The target is a type II toxin-antitoxin system RelE/ParE family toxin from Poribacteria bacterium.

Target sequence: MAQARVVFYRERSGQVPIQKWLEDLPKQHRRKCQLAIENLQKVGHRLKHPHVHRLTDGIYELRTRFGTNQYRILYFWYGSTIAVLTHGIAKKSSAVPQNEVQRARRRKRDFEQNPSLHTQEIG

Starting nanobody binder, numbered sequentially along the chain: QVQLQESGGGLVQAGGSLRLSCTYSGQNVLILAMGWFRQAPGKERETVATIGFLSSRPQYADAVKGRFTISRDNAKDTVYLEMNSLKPEDTAVYYCASATIRRRGITFDNWGQGTQVTVSS

Predicted complex (target, then binder):
């Protein structure tokens, strides 16, 4: 059994960017994103293209869509079993914008320096 | 705010079965889990079963394990509690609740009105 533990990235302020992003989505779109997150939790590192894509510096994108809306949830691994979801984006072009990748990299660095501060448990 | 509506309670003989339903609507909040809770007269409310919306595995109180099954149907926005081999000590008001992120954990902070289950001997 190679399940992952999924957590949300929590900012020092206490805010949880992926939570706010999910709550702002229309219900059916949010449901698709939640199913993708559940699949990542169940399958862990075995989850492959086309459901995930490796970006740079240990940043991955979890991929889903509803209709013509393409969604990406950026995440990284901490240790071998924890997937940390940094934030979500609605993809407007063929690639995730570099500023969003850099945001995920900064969050990864912050998390690695103080995991307990930046962990939001989700169940 | 999430609206929860329970149904399916009633009177049943010991050894019988019931299926409770909880529909949820009006979601502008991320629901991370739903659960069934119960409260018998003069007792504290207790957890019966929970199911995560981002988790693959339900959790059960020891007293109901093997007899009750919680499940969800996302297409119908409904969570069920299938109750089998009912005993008189299962008599209680059963509440559906939903959980959101609060502080560093999740909290069941939204509750239905409850549905009565009565098991006669």
């Amino acid at each position: 059994m190679a399940q992952a533990r999924v957590v949300f990235y929590r900012e020092r302020s206490g805010q949880v960017p992926i939570q706010k992003w999910l709550e702002d989505l229309p219900k059916q779109h949010r449901r698709k994103c939640q199913l993708a997150i559940e699949n990542l939790q169940k399958v862990g590192h075995r989850l492959k293209h086309p459901h995930v894509h490796r970006l740079t510096d240990g940043i991955y994108e979890l991929r889903t869509r509803f209709g013509t809306n393409q969604y990406r949830i950026l995440y990284f691994w901490y240790g071998s079993t924890i997937a940390v979801l940094t934030h979500g984006i609605a993809k407007k072009s063929s690639a995730v914008p570099q500023n969003e990748v850099q945001r995920a990299r900064r969050r990864k660095r912050d998390f690695e320096q103080n995991p307990s501060l930046h962990t939001q448990e989700i169940g | 705010q999430v609206q929860l509506q329970e149904s399916g309670g009633g009177l049943v003989q010991a050894g019988g079965s019931l299926r409770l339903s909880c529909t949820y609507s009006g979601q502008n909040v991320l629901i991370l889990a739903m659960g069934w809770f119960r409260q018998a007269p003069g007792k504290e409310r207790e957890t019966v079963a929970t199911i995560g919306f981002l988790s693959s595995r339900p959790q059960y109180a020891d007293a109901v394990k093997g007899r009750f099954t919680i499940s969800r149907d996302n297409a119908k926005d409904t969570v069920y509690l299938e109750m089998n081999s009912l005993k008189p000590e299962d008599t209680a008001v059963y509440y559906c609740a939903s959980a959101t992120i609060r502080r560093r954990g999740i909290t069941f902070d939204n509750w239905g009105q409850g549905t009565q289950v009565t098991v006669s001997s």

All structures and mutation effects here are computed predictions, not measurements.

## Variant 1: all three loops

What happens with p.Ile31Val, p.Ser56Gly and p.Arg103Tyr? These binder residues only graze the target: Ile31 at Gln34, Ser56 at Gln3, Glu38 and Gln41, and Arg103 at Gln120.

The set is predicted to be neutral, so the starting design remains the reference, our best design so far. Val31 and Gly56 make no lasting contact and Tyr103 stays peripheral, suggesting little was at stake.

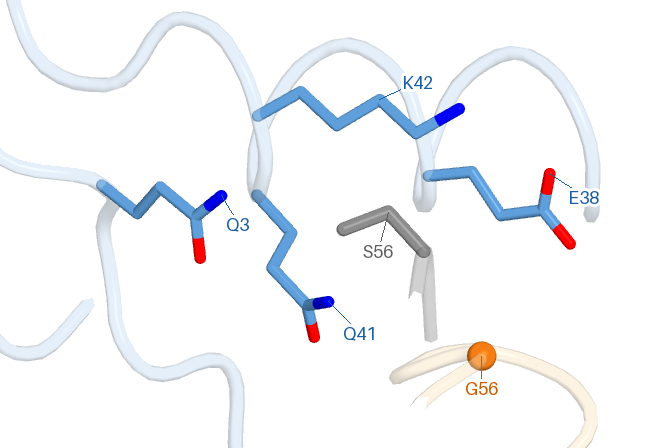
The p.Ser56Gly site, with the old side chain gray, the new residue orange, and target Gln3, Glu38, Gln41 and Lys42 blue. Dashes in these pictures mark polar contacts in a single prediction; only those that persist from model to model count as bonds in the text.

## Variant 2: positions 54 and 55

In CDR2, binder Leu54 lies against target Phe8, Gln34 and Ile37, while Ser55 skims target Glu38 and Gln41. What do p.Leu54Phe and p.Ser55Thr do?

The modelled interaction gets stronger, and both enter the reference. Phe54 keeps leucine's partners and adds target Leu22 and Ile122, while Thr55 settles against Gln41. The larger ring probably fills this mostly hydrophobic patch better, though either mutation could contribute.

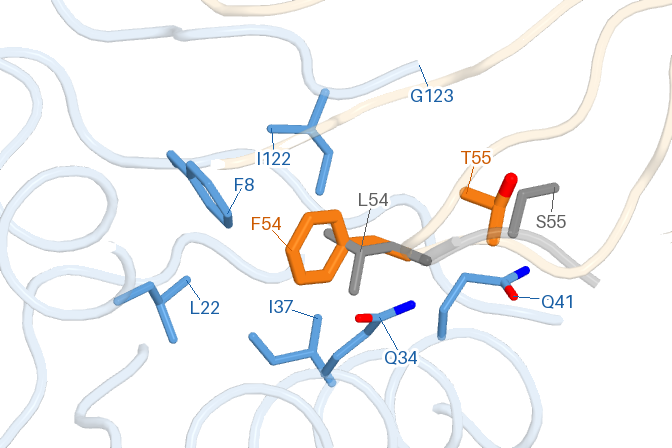
Mutations p.Leu54Phe and p.Ser55Thr with target Phe8, Leu22, Gln34, Ile37, Gln41 and Ile122.

## Variant 3: prolines and a glutamate

How do p.Leu32Pro, p.Phe54Pro and p.Ile101Glu fare? Binder Phe54 occupies the patch just described, Leu32 in CDR1 meets target Ile122, and Ile101 in CDR3 meets target Phe8, Gln19 and Gln120.

Computed binding goes down sharply, and the reference stands. No reliable pose emerges, so new contacts cannot be read. Prolines may distort the loops, and burying a charge may be costly.

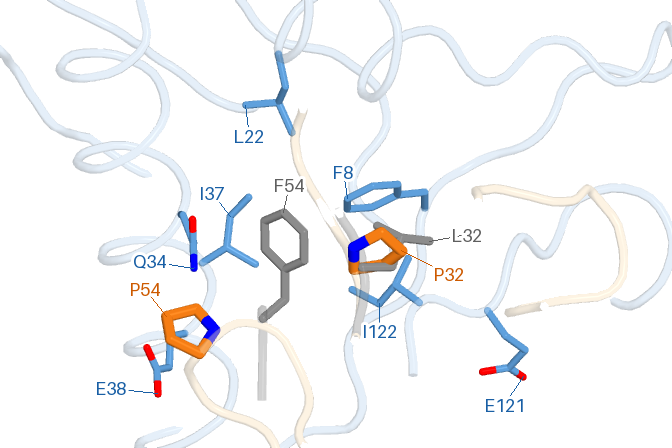
Mutations p.Phe54Pro and p.Leu32Pro laid onto the reference pose, near target Phe8, Leu22, Ile37 and Ile122.

## Variant 4: position 33

Binder Ala33 in CDR1 has no consistent target partner. Does p.Ala33Leu matter?

It is predicted to be beneficial and is carried forward. Leu33 reaches Gly123, the target's last residue, so the longer side chain plausibly adds packing beyond alanine's reach.

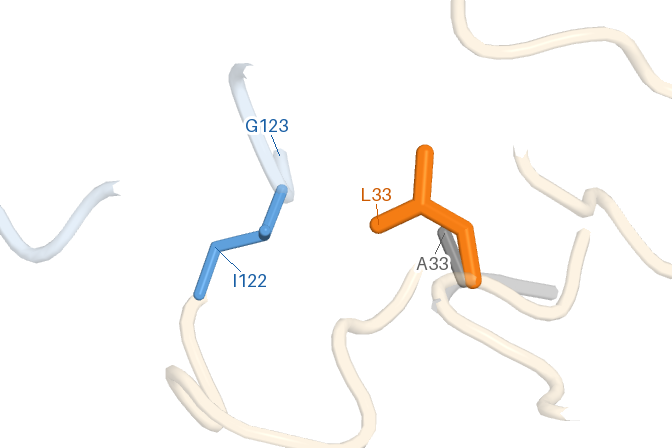
Mutation p.Ala33Leu beside target Ile122 and Gly123.

## Variant 5: positions 101 and 103

What about p.Ile101Leu with p.Arg103Gly? Binder Ile101 now rests on target Gln19 and Gln120, and Arg103 has no regular contact.

Computed binding holds level, and neither is kept. Leu101 retains both partners and Gly103 brushes Gln120, as one might expect from swapping similar hydrophobes and trimming an unused side chain.

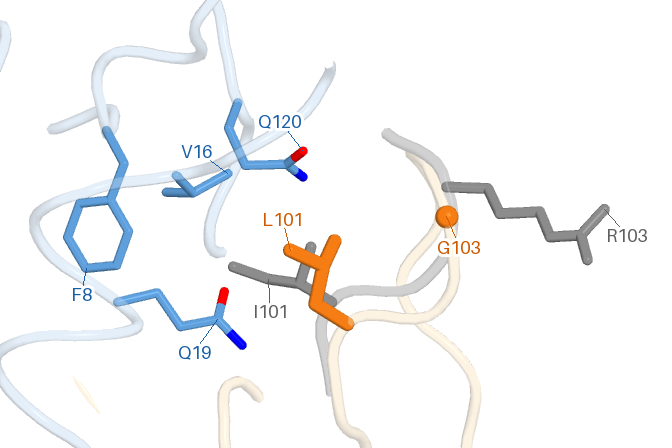
Mutations p.Ile101Leu and p.Arg103Gly with target Phe8, Val16, Gln19 and Gln120.

## Variant 6: position 57

Binder Arg57 hydrogen-bonds to the backbone of target Gly123. What follows from p.Arg57Phe?

The modelled interaction hardly changes, so the reference stays. Phe57 leans on target Gln3 instead, perhaps trading one minor contact for another.

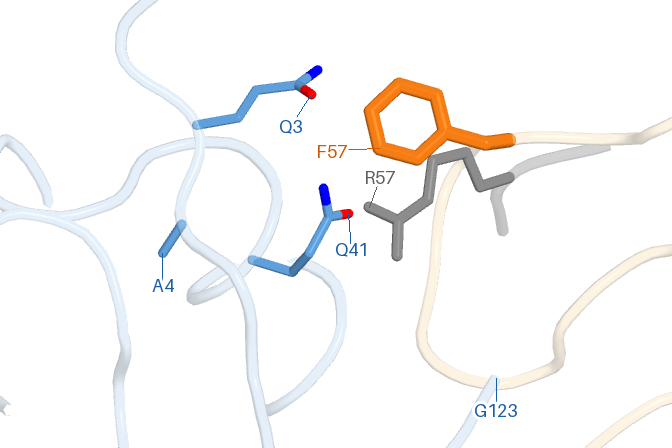
Mutation p.Arg57Phe near target Gln3, Ala4, Gln41 and Gly123.

## Variant 7: along CDR2

Binder Phe53 hydrogen-bonds through its backbone to target Gln34, Thr55 engages target Gln41 and Gly123, and Ser56 hydrogen-bonds to target Glu38. Where do p.Phe53Tyr, p.Thr55Lys and p.Ser56Val take us?

Computed binding goes down, and the set is dropped. Tyr53 meets Gln34 and Val56 meets Gln41, but Lys55 hardly engages. The pose shifts, breaking the salt bridge from binder Arg72 to target Glu38. Disruption of this polar network may be responsible, but no single mutation can be blamed.

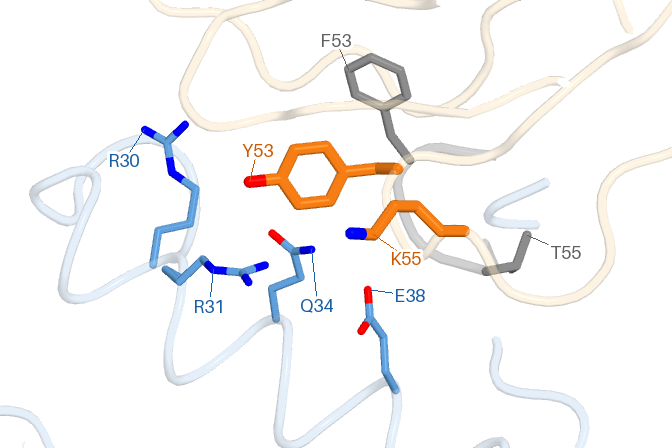
Mutations p.Thr55Lys and p.Phe53Tyr near target Arg30, Arg31, Gln34 and Glu38, with the old binder laid onto the new pose.

## Variant 8: positions 32 and 54

What would you expect from p.Leu32Met and p.Phe54Tyr? Both old residues touch target Ile122, and Phe54 also meets target Leu22, Gln34 and Ile37.

The pair is predicted to be neutral and is not adopted. Met32 adds target Phe8 while Tyr54 lets go of Ile122, so gain and loss may cancel.

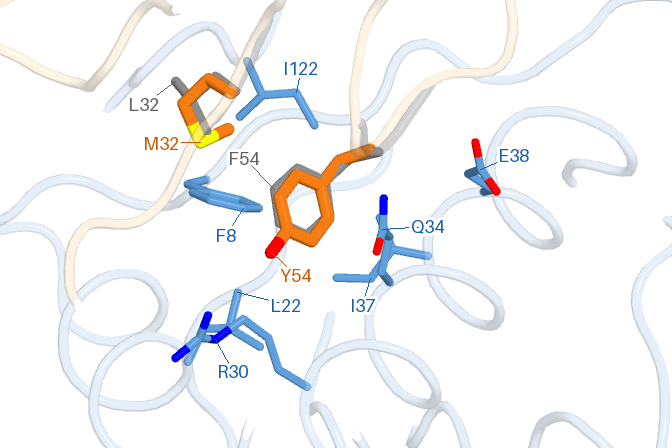
Mutations p.Phe54Tyr and p.Leu32Met with target Phe8, Leu22, Gln34, Ile37 and Ile122.

## Variant 9: positions 101 and 104

Binder Ile101 contacts target Gln19 and Gln120. Binder Arg104 lies against target Arg10 despite their like charges, bonding to it through its own backbone. How do p.Ile101Phe and p.Arg104Ser compare?

The modelled interaction gets weaker, leaving the reference in place. Phe101 keeps the same partners, but Ser104 disengages and binder Leu32 loses target Ile122. Bulk at 101 or lost contact at 104 could explain it.

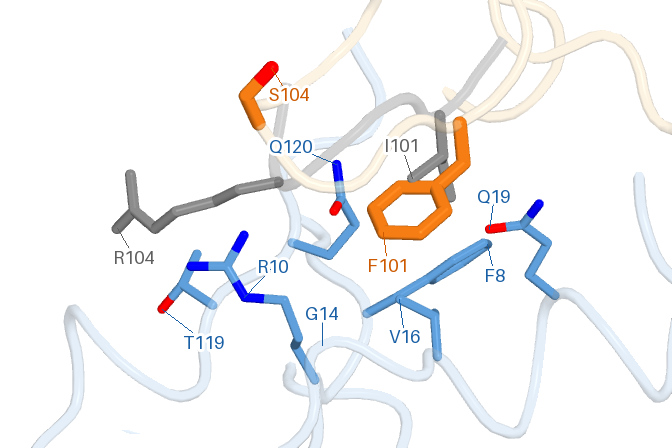
Mutations p.Ile101Phe and p.Arg104Ser with target Phe8, Arg10, Gln19 and Gln120.

## Variant 10: CDR1 with CDR3

What if p.Leu32Tyr accompanies p.Ile101Leu and p.Arg103Gly? Binder Leu32 touches only target Ile122, Ile101 touches target Gln19 and Gln120, and Arg103 is unengaged.

Computed binding goes up, and all three join the reference. Tyr32 spans target Phe8, Gln19 and Ile122 and hydrogen-bonds to Gln19. The other two mutations were neutral on this same reference in variant 5, so tyrosine likely earns the credit by pairing a broad ring with a polar tip.

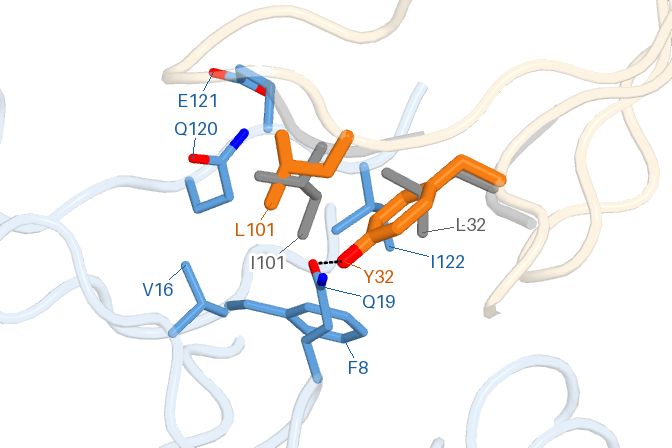
Mutations p.Ile101Leu and p.Leu32Tyr with target Phe8, Gln19, Gln120 and Ile122.

## Variant 11: positions 55 to 57

Binder Thr55 rests on target Gln41, Ser56 bonds to target Glu38, and Arg57 currently lacks a stable partner. What comes of p.Thr55His, p.Ser56Gly and p.Arg57Ser?

Computed binding is about the same, and none is retained. His55 contacts target Gln41, Ile122 and Gly123, possibly offsetting the hydrogen bond that Gly56 gives up.

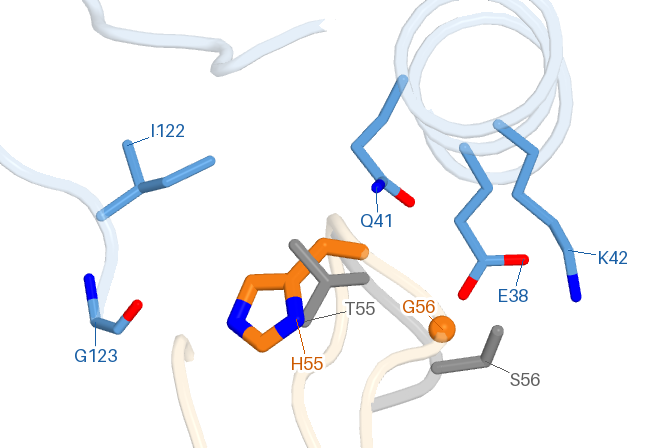
Mutations p.Thr55His and p.Ser56Gly with target Glu38, Gln41, Ile122 and Gly123.

## Variant 12: positions 28, 58 and 106

How does the binder respond to p.Asn28Thr, p.Pro58Ile and p.Ile106Leu? Of the old residues, only Ile106 consistently touches the target, at Ile122.

The trio is predicted to be beneficial and becomes part of the reference. Leu106 keeps that contact, and the other two remain unengaged. Elsewhere, binder Phe53 gains packing with target Gln34 and Ser56 a backbone bond to target Gln41, while Phe54 loses Ile122. Contacts at the mutated sites do not explain the gain.

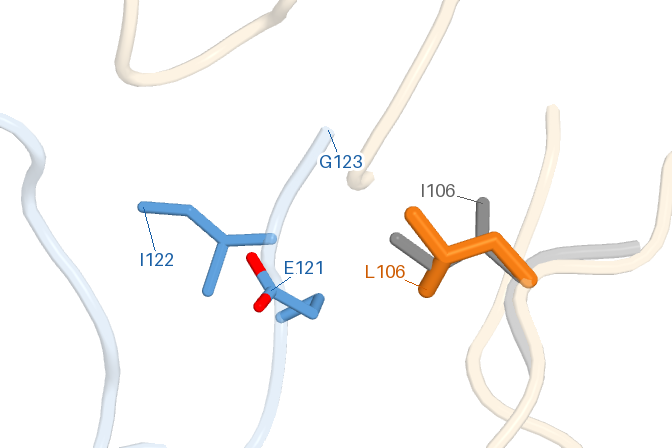
Mutation p.Ile106Leu beside target Glu121, Ile122 and Gly123.

## Variant 13: positions 56, 57 and 103

Binder Ser56 bonds to target Glu38 and Gln41, Arg57 lies against target Gly123, and Gly103 grazes target Gln120. What do p.Ser56Thr, p.Arg57Ile and p.Gly103Arg change?

Predicted binding barely moves, so the reference holds. Thr56 preserves the bonds to Gln41, probably standing in for serine, while Ile57 and Arg103 offer little or no contact.

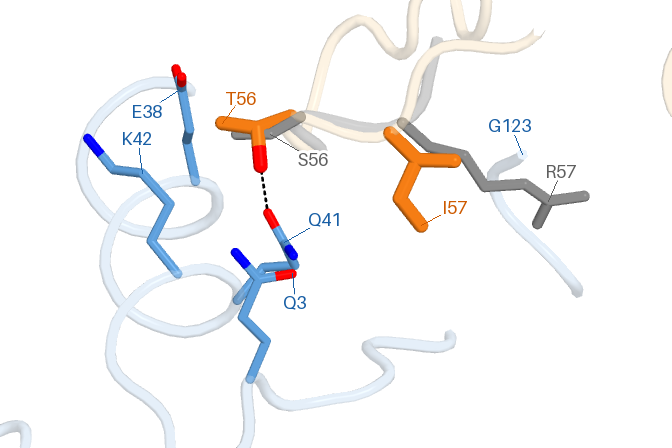
Mutations p.Ser56Thr and p.Arg57Ile with target Glu38, Gln41, Lys42 and Gly123.

## Variant 14: position 104

Binder Arg104 sits against target Arg10, bonds to the backbones of target Ser116 and Thr119, and uses its own backbone to bond to target Gln120. What does p.Arg104Asn do?

It is predicted to be neutral and is not kept. Asn104 retains only the Gln120 bond. Relief of charge repulsion may balance the lost contacts, or those contacts may be worth little.

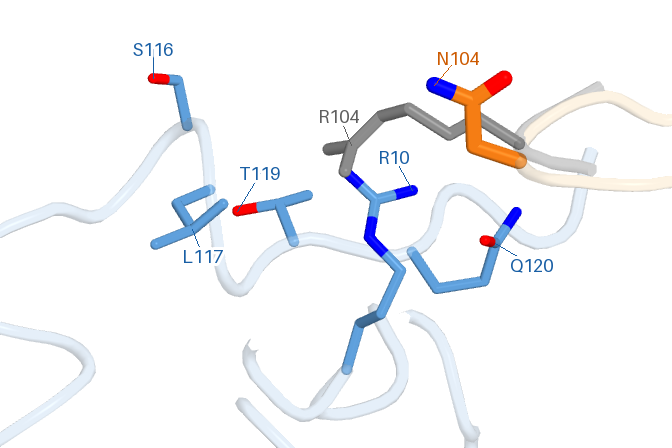
Mutation p.Arg104Asn near target Arg10, Ser116, Thr119 and Gln120.

## Variant 15: positions 32, 54 and 106

Binder Tyr32 covers target Phe8, Gln19 and Ile122, Phe54 covers target Phe8, Leu22, Gln34 and Ile37, and Leu106 meets Ile122. What happens with p.Tyr32Leu, p.Phe54Leu and p.Leu106Ser?

The modelled interaction gets much weaker, and the variant is set aside. Leu32 keeps only Ile122, Leu54 exchanges Leu22 for Ile122, and Ser106 merely skims target Gly123. Reduced hydrophobic coverage and the lost Gln19 bond are likely causes, though their shares are unknown.

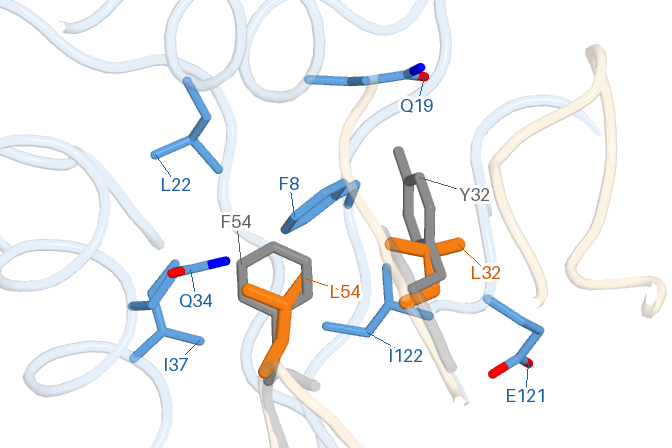
Mutations p.Phe54Leu and p.Tyr32Leu with target Phe8, Gln19, Leu22, Ile37 and Ile122.

## Variant 16: positions 56 and 57

What about p.Ser56Ala and p.Arg57Lys, where the serine bonds to target Glu38 and Gln41 and the arginine touches target Gly123?

Computed binding stays level, and the reference is unchanged. Ala56 keeps the backbone bond to Gln41 and meets target Lys42, while Lys57 still reaches Gly123. The serine hydroxyl seems dispensable.

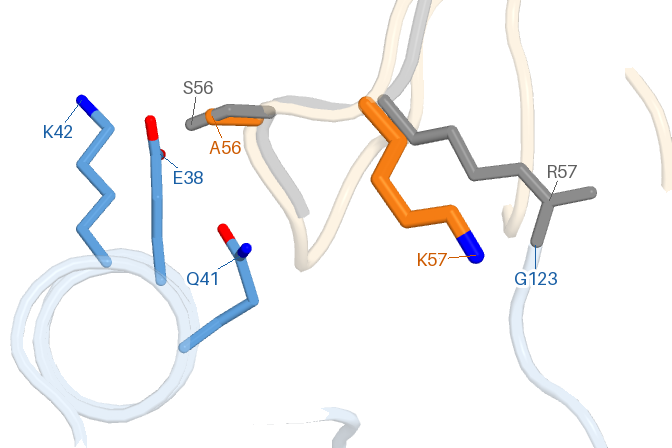
Mutations p.Ser56Ala and p.Arg57Lys with target Glu38, Gln41, Lys42 and Gly123.

## Variant 17: positions 32, 54 and 101

Binder Tyr32 and Phe54 share target Phe8, with Tyr32 also bonding to target Gln19, while Leu101 rests on target Gln120. How do p.Tyr32Leu, p.Phe54Trp and p.Leu101His fare?

They are predicted to be strongly deleterious together and are discarded. Trp54 adds target Arg30 and His101 bonds to target Glu23, yet Leu32 makes only glancing contacts. Losing tyrosine, as in variant 15, is a plausible cause, although tryptophan's bulk or histidine's polarity may also hurt.

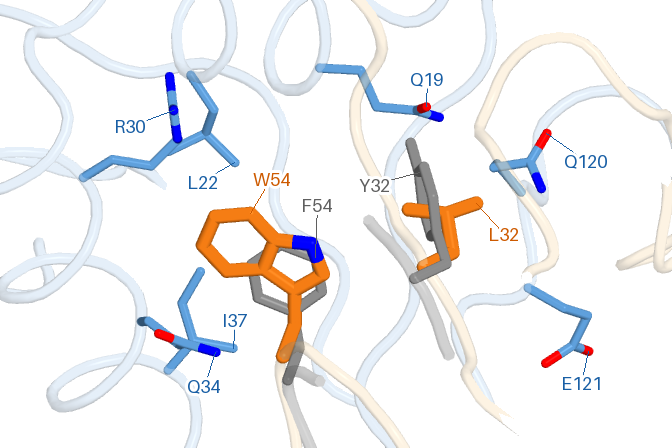
Mutations p.Phe54Trp and p.Tyr32Leu with target Gln19, Leu22, Arg30, Gln34 and Ile37.

## Variant 18: position 30

Binder Leu30 in CDR1 nestles against Gln19, Leu22 and Glu23 on a target helix, with a backbone hydrogen bond to Glu23. What does p.Leu30Phe bring?

Computed binding goes down, so leucine stays. Phe30 keeps those neighbours and adds target Arg30, but the backbone bond disappears. The ring may push the loop out of its preferred position.

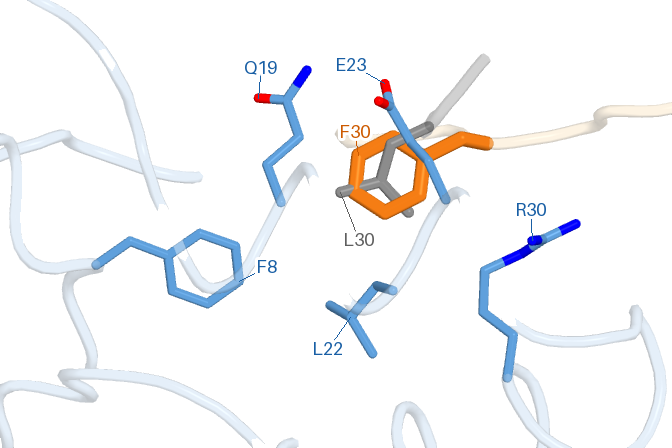
Mutation p.Leu30Phe with target Phe8, Gln19, Leu22, Glu23 and Arg30.

## What does this target want?

The best design is variant 12, with far stronger predicted binding than the start. It carries p.Asn28Thr, p.Leu32Tyr, p.Ala33Leu, p.Leu54Phe, p.Ser55Thr, p.Pro58Ile, p.Ile101Leu, p.Arg103Gly and p.Ile106Leu.

Final sequence: QVQLQESGGGLVQAGGSLRLSCTYSGQTVLIYLMGWFRQAPGKERETVATIGFFTSRIQYADAVKGRFTISRDNAKDTVYLEMNSLKPEDTAVYYCASATLRGRGLTFDNWGQGTQVTVSS

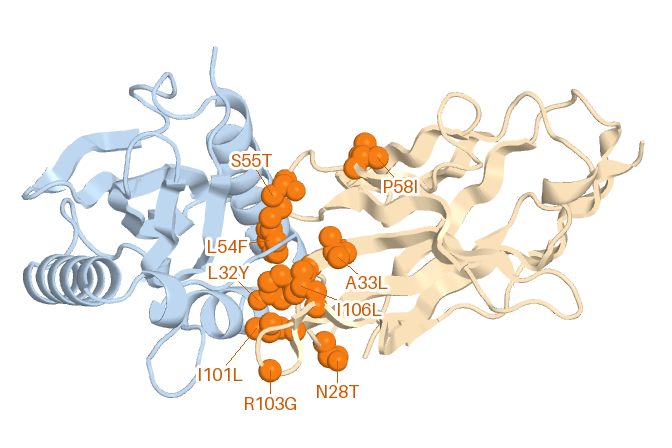
The final complex, with the target pale blue, the binder pale orange and side chains that differ from the start as orange spheres.

The predictions favor two binder aromatics around target Phe8: tyrosine at 32, which also bonds to target Gln19, and phenylalanine at 54, against target Leu22 and Ile37. Around them they favor aliphatic side chains, with leucine at 30 on the target helix, leucine at 33 on target Gly123, and leucine or isoleucine at 101 and 106 on target Gln120 and Ile122. The evidence is most direct for positions 30, 32 and 33.

Polar contacts complete the modelled interface. Binder Thr55 and Ser56 engage target Gln41, while framework Arg72 pairs with target Glu38 and Asp77 with target Lys27 and Arg31, though these framework residues are untested. Binder positions 57 and 103 tolerate variety, 56 accepts several small residues, and 104 accepts arginine or asparagine.

The predictions disfavor phenylalanine at 30, along with combinations that remove Tyr32, put prolines at 32 and 54, pair Phe101 with Ser104, or disturb CDR2 enough to shift the pose.